The target, the putative sugar phosphate isomerase YwlF: MRIAIASDHAAVDLKTTLREWLIDEGHEVADLGPDGHDSVDYPDFGYRLAEVVAEGTAERGIALCGSGIGISISVNRHPGVRCALVSEPLSAALAREHNDANVVALGARLTGIDMAKACVTAFLQTDFAGGRHQRRVDKLSNPPASKETA

The starting binder, a nanobody: QVQLVETGGGLVQTGGSLRLSCKASGRTSLVKSTGWFRQAPGKERDFVAKISWSDGSTTYADSVKGRFTISRDNASNMVYLLMNNLKPEDTAVYYCAATLFESTDPGLPALYDYWGQGTQVTVSS

Structure prediction before any mutation:
Amino acid sequence: MRIAIASDHAAVDLKTTLREWLIDEGHEVADLGPDGHDSVDYPDFGYRLAEVVAEGTAERGIALCGSGIGISISVNRHPGVRCALVSEPLSAALAREHNDANVVALGARLTGIDMAKACVTAFLQTDFAGGRHQRRVDKLSNPPASKETA
Amino acid sequence: QVQLVETGGGLVQTGGSLRLSCKASGRTSLVKSTGWFRQAPGKERDFVAKISWSDGSTTYADSVKGRFTISRDNASNMVYLLMNNLKPEDTAVYYCAATLFESTDPGLPALYDYWGQGTQVTVSS
Repeated sequence: MRIAIASDHAAVDLKTTLREWLIDEGHEVADLGPDGHDSVDYPDFGYRLAEVVAEGTAERGIALCGSGIGISISVNRHPGVRCALVSEPLSAALAREHNDANVVALGARLTGIDMAKACVTAFLQTDFAGGRHQRRVDKLSNPPASKETA
Repeated sequence: QVQLVETGGGLVQTGGSLRLSCKASGRTSLVKSTGWFRQAPGKERDFVAKISWSDGSTTYADSVKGRFTISRDNASNMVYLLMNNLKPEDTAVYYCAATLFESTDPGLPALYDYWGQGTQVTVSS
């Protein structure tokens, strides 16, 4: 599967571990940065990830920061992305099954490597159920235009 | 989007040399690797060589090891393929390709999303 991964500086080690593991599992991985631990602004990397997933270059995205919260907000600014912040595999599976999430977010300070792998595995292996969920997903994809921010 | 333009193809005699160039433009900051592929008439695209933009590491197809050298100019986004001791079986259209992705098999054309239009290399007997 073609997977894009991005983080801030707090999650670079988790990102590196997940990237290497996903490559060894036979995935094609685009690491969108950062490469080092110097302080960065997480929205810059969240926006990169959102563009790569929304344009279809990667099928799925993995967004990481200290808590996962800030980068998930950033990625969700793009209407072509549905990012789910999760902390355990059931939520990752439901995000796919019910919400057609195309990005999963994790907190590096909150999630051990075994739990992170379990969340990512559930996220990547679960199909969207469609049916009654499709109309709600279509609404997520087409938010009302903001007249004050245009 | 990443745009790739190849130059340097042509006609050369057996045992001769050519240098192909590939200029990358557009959204190049996310590119991880550039590679060269070739396609002879009636055949599939075959991997030739790859260079990583991050660490400069290279990979070659067995059929070109010792004869071809891939290199990159970090400042200009230029990638070169120096082809020495050319043989008639090296005759093909040569394509520059770029990818954002890493995988266990960097020689697969499907890994690469961005392709040049190709340049013809013809090696006469």

Residues are numbered sequentially along each chain, not by an antibody scheme. All structures and effects on binding here are computed, and none is measured.

The site spans target strands (R2, I3, E28 to A30), helices (including R19, I23, D24 and E55) and loops (including T57 and A58). The binder meets it mainly through CDR3, while R27 in CDR1 forms a salt bridge with target E55. Each variant is built on and compared with the incumbent, the best design so far, initially the starting binder.

## Variant 1

Were the binder to take on L to N at position 111, the predicted result would be a large loss of binding. This CDR3 leucine rests against target E28, whereas the variant has no reliable docked position. A glutamate has a nonpolar stem, which the shorter, polar asparagine probably covers poorly.

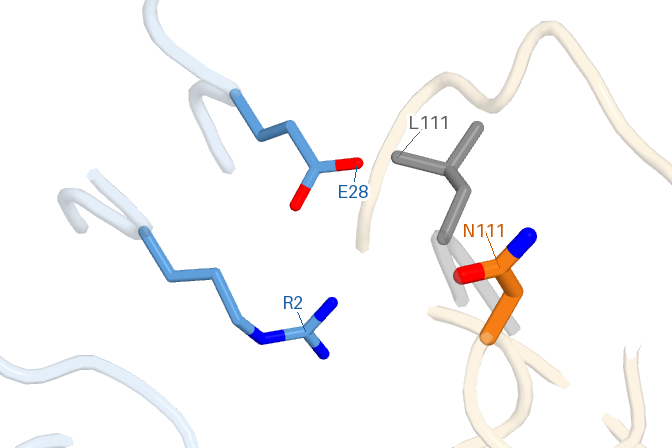
L to N at position 111 near target R2 and E28, with the old side chain gray, the new one orange and target residues blue. Dashes in these pictures mark polar contacts in a single prediction; the discussion ignores those that don't recur across predictions.

## Variant 2

Carrying R to L at position 27, F to N at 101, L to I at 111 and D to H at 113, the binder is predicted to attach much less firmly. No dependable pose emerges. The substitutions remove the charges paired with target E55 and R2, along with the F101 ring, which lies against target R2, E28, V29, A30, T57 and A58. Their individual costs cannot be separated.

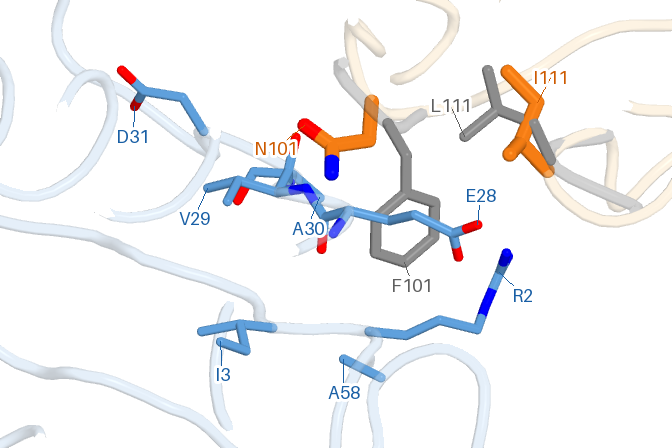
F to N at 101 and L to I at 111, overlaid on the incumbent's pose near target R2, E28, V29 and A30.

## Variant 3

For R to Q at position 27, E to Y at 102, L to H at 111 and Y to L at 114, the prediction is a large drop in affinity. The binder's placement becomes uncertain. In the incumbent, E102 pairs with target R19, leans on I23 and makes a backbone hydrogen bond with V29. Tyrosine lacks its charge, but the altered leucine at 111 could alone account for the drop.

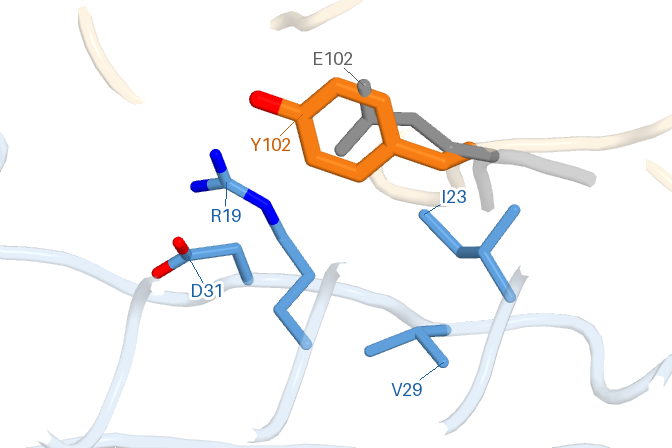
E to Y at 102, with target R19, I23 and V29.

## Variant 4

With L to F at position 111, predicted affinity falls sharply. Phenylalanine still touches target E28, so the contacts do not explain the loss. Since both a polar and an aromatic replacement fail, the position seems to need leucine's shape as well as its nonpolar character.

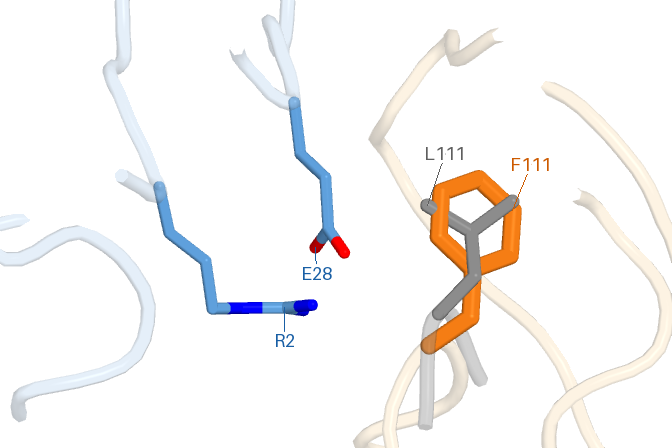
L to F at 111, with target R2 and E28.

## Variant 5

Binding after K to S at position 32, L to V at 100, L to V at 111 and D to N at 113 is predicted to be much weaker. The variant cannot be placed with confidence. Binder K32 and L100 only graze the target, making the shortened side chain at 111 and the lost charge opposite target R2 the more obvious suspects.

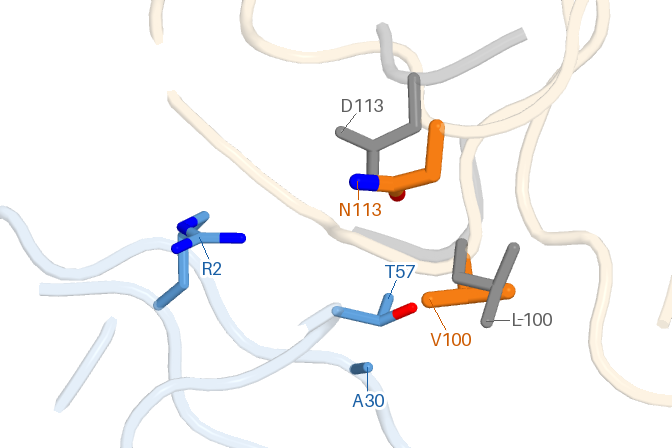
L to V at 100 and D to N at 113, with target R2, A30 and T57.

## Variant 6

The variant with L to M at position 100, F to G at 101, S to G at 103 and A to V at 110 shows greatly reduced predicted binding. Its pose is unresolved. Glycines strip away the broad contact of F101 and the contact of S103 with target E28, and may also loosen CDR3. The starting binder remains the incumbent.

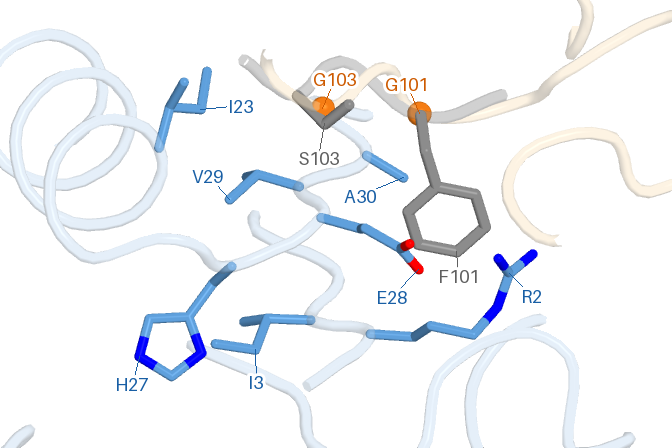
F to G at 101 and S to G at 103, overlaid on the incumbent's pose near target R2, I23, E28 and V29.

## Variant 7

Were the binder to take on T to R at position 104, the predicted result would be improved binding. Threonine reaches only target I23. Arginine keeps that contact, extends to D24 and hydrogen-bonds to its backbone, while binder L111 gains a backbone hydrogen bond to target R2. A long side chain with a hydrogen-bond donor at its tip appears to suit this helix. This variant becomes the incumbent.

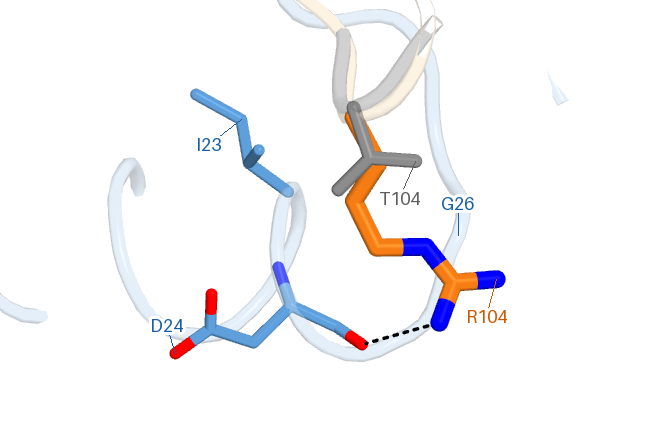
T to R at 104, with target I23, D24 and G26.

## Variant 8

Carrying S to T at position 103, the binder is expected to attach far less firmly. Both residues lie against target E28, so the contacts offer no explanation. Threonine's extra methyl group may crowd the site or strain the loop.

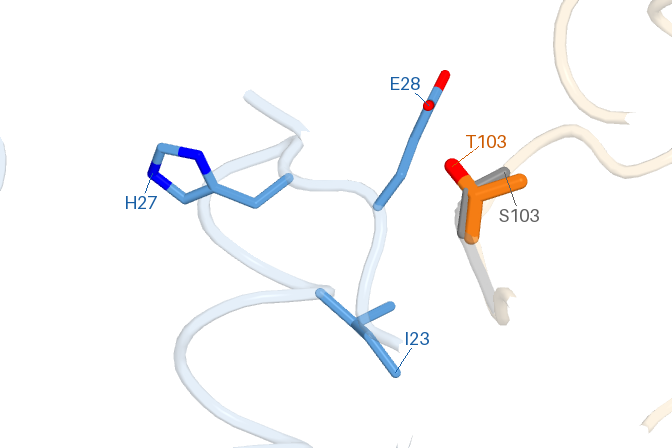
S to T at 103, with target I23, H27 and E28.

## Variant 9

For K to Y at position 32, S to T at 33, S to G at 52 and G to E at 107, the prediction is a gain in affinity. None of the new residues, spread across the three CDRs, touches the target consistently, and the light contact of K32 with target D31 and D35 disappears. The benefit may come indirectly through loop shape. All four substitutions pass into the new incumbent.

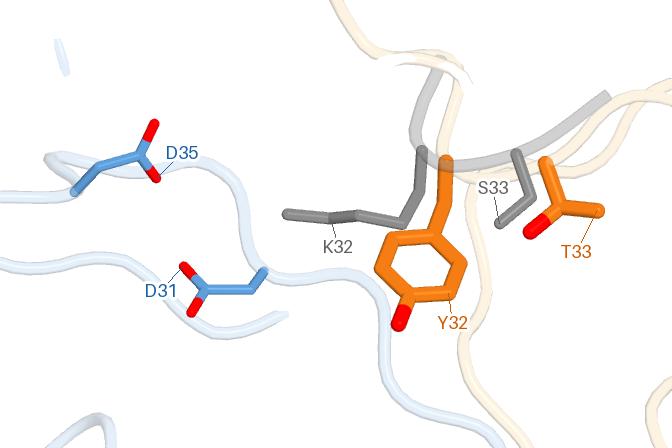
K to Y at 32 and S to T at 33, with target D31 and D35.

## Variant 10

With L to A at position 100, predicted affinity goes down. Leucine brushes target V29, A30 and T57, while alanine no longer reaches T57. Even this light contact, or leucine's support of the loop, seems to contribute.

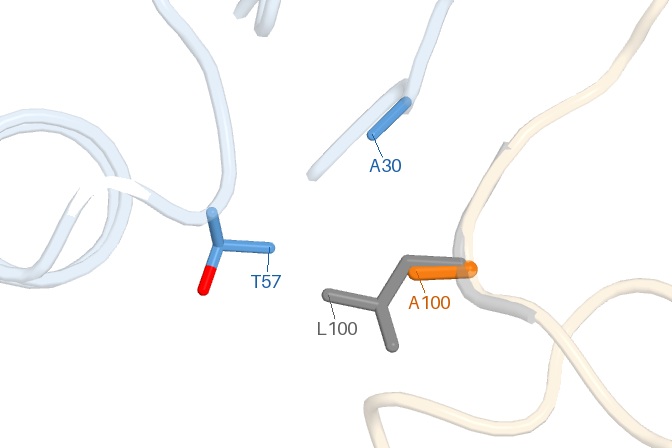
L to A at 100, with target A30 and T57.

## Variant 11

Binding after F to D at position 101, S to D at 103, R to I at 104 and D to Y at 113 is predicted to be far weaker. No reliable pose remains. The new aspartates would sit near target E28, where like charges may repel, and isoleucine cannot reproduce arginine's hydrogen bond to target D24.

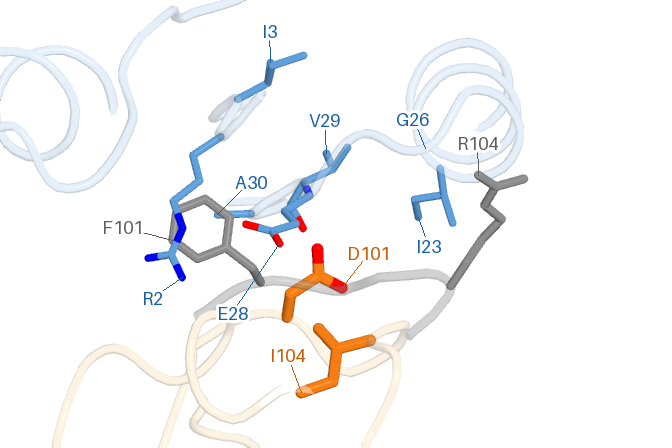
F to D at 101 and R to I at 104, overlaid on the incumbent's pose near target R2, I23 and E28.

## Variant 12

The variant with L to Y at position 30, L to V at 100, F to Y at 101 and E to W at 102 shows much poorer predicted binding. Its docking is uncertain. Binder L30 ordinarily lies against target L32, and F101 and E102 hug the target strand around V29. Enlarging all three may overfill the interface.

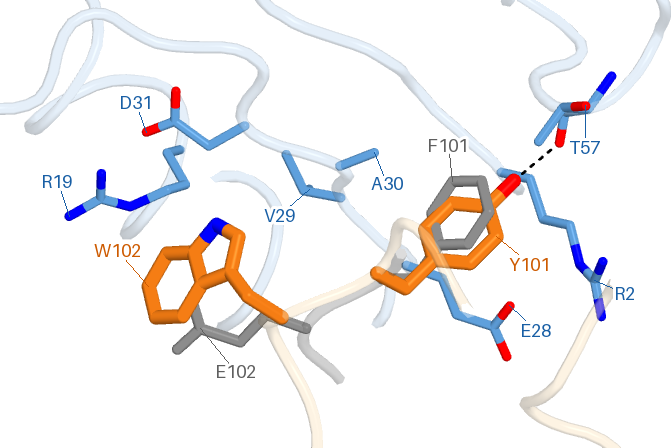
F to Y at 101 and E to W at 102, with target R2, R19, E28 and V29.

## Variant 13

Were the binder to take on F to Y at position 101, S to R at 103, R to Y at 104 and Y to R at 112, the predicted result would be a severe loss of binding. The pose is again undetermined. The arginine reaching target D24 is gone, and the one at 112 would bring positive charge near target R2. Tyrosine at 101 may also fit badly, though it is never tested alone.

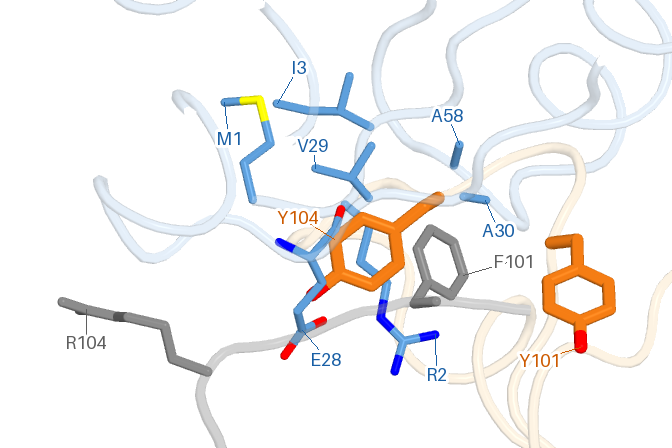
F to Y at 101 and R to Y at 104, overlaid on the incumbent's pose near target R2, E28 and A30.

## Variant 14

Carrying L to I at position 30, F to M at 101, A to G at 110 and Y to F at 112, the binder is predicted to hold much less firmly. The contacts hardly explain this. Methionine meets the same target residues as F101, I30 still meets target L32, and G110 keeps the backbone hydrogen bond to target R2. Only the faint contact of 112 with R2 vanishes. A flexible methionine may replace a rigid ring poorly, but any of the substitutions could contribute.

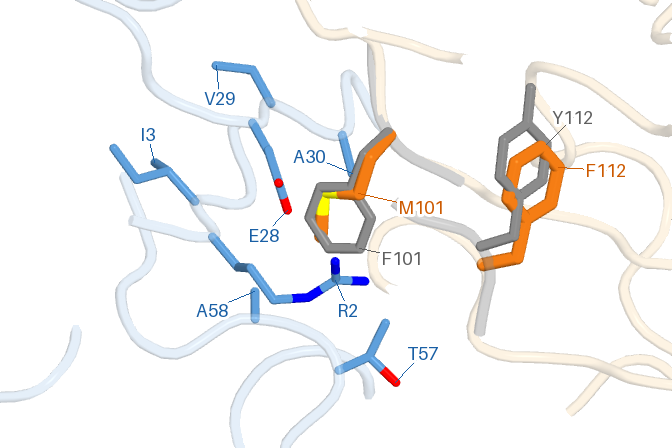
F to M at 101 and Y to F at 112, with target R2, E28, A30 and T57.

## Variant 15

For L to I at position 30, T to S at 33, R to T at 104 and E to G at 107, the prediction is a loss in affinity. The last three restore starting residues. Threonine at 104 only skims target I23 and gives up D24, while the other positions show no change in contacts. This agrees with variant 7 without isolating the cause. Variant 9 remains the incumbent.

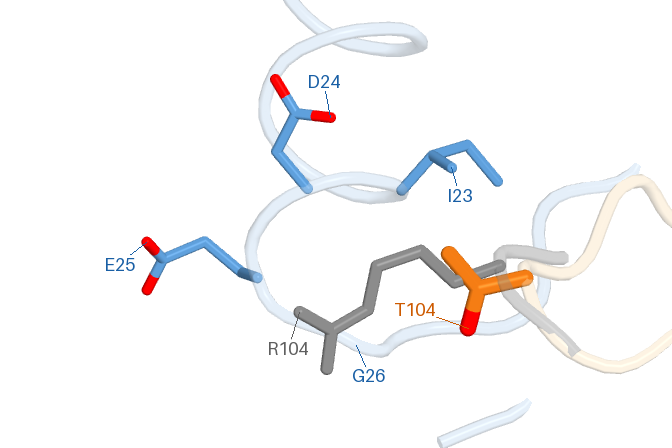
R to T at 104, with target I23 and D24.

## Variant 16

With L to V at position 30, F to L at 101, S to H at 103 and Y to W at 114, predicted affinity falls steeply. The binder finds no well-defined position. Leucine offers less surface than the F101 ring, and histidine is bulky for a position where even threonine is costly.

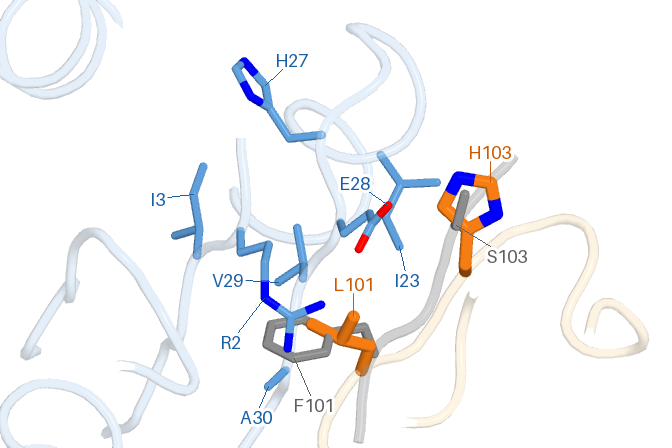
F to L at 101 and S to H at 103, with target R2, I23, E28 and V29.

## Variant 17

Binding after V to I at position 31, T to V at 34, L to S at 108 and D to I at 113 is predicted to be stronger. Only 113 touches the target steadily, trading its salt bridge with target R2 for packing, plausibly along the arginine's nonpolar stem. Binder L100 settles against target A30 and T57, and S103 against E28. Meanwhile, binder E102 loses its salt bridge with target R19, and L111 its backbone hydrogen bond to R2. Closer packing may outweigh these losses, though no single substitution can be credited. All four are kept.

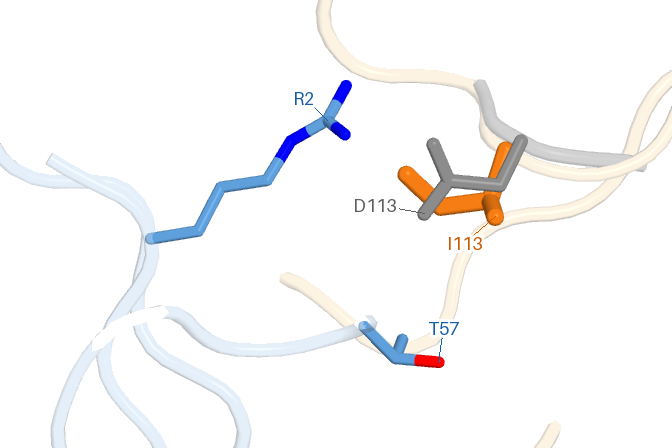
D to I at 113, with target R2 and T57.

## The final design

Variant 17 is the best overall, combining its own substitutions with those of variants 7 and 9. Its modelled interface is confident, and its predicted binding is far better than that of the starting binder.

Final sequence: QVQLVETGGGLVQTGGSLRLSCKASGRTSLIYTVGWFRQAPGKERDFVAKIGWSDGSTTYADSVKGRFTISRDNASNMVYLLMNNLKPEDTAVYYCAATLFESRDPESPALYIYWGQGTQVTVSS

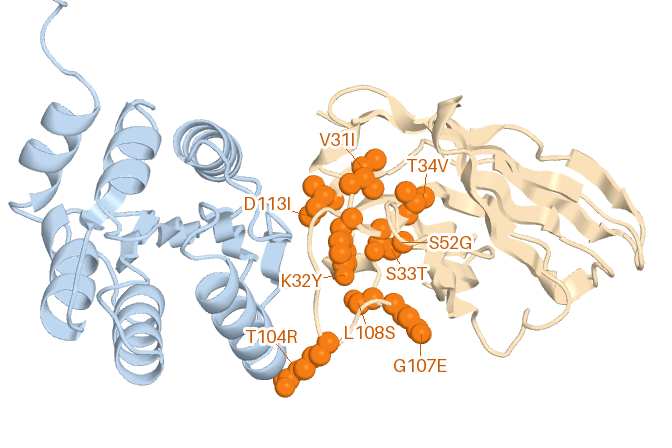
The final complex, with the target pale blue, the binder pale orange and side chains that differ from the start as orange spheres.

The predictions favor a closely fitted CDR3 across target R2 and E28 to A30. Single substitutions give the clearest guidance: leucine at 111 and a small serine at 103 against target E28, leucine over alanine at 100 beside target A30 and T57, and arginine at 104 reaching target I23 and the D24 backbone. Phenylalanine at 101 makes the broadest contact, and every variant replacing it fares much worse, although always with other substitutions present.

The best design also retains the salt bridge from binder R27 to target E55, and backbone hydrogen bonds from binder E102 and A110 to target V29 and R2. The salt bridges to target R2 and R19 appear dispensable, and a nonpolar isoleucine can serve at 113. The predictions argue against polar or aromatic replacements at 111, added bulk at 103 and, less directly, loss of the phenylalanine at 101.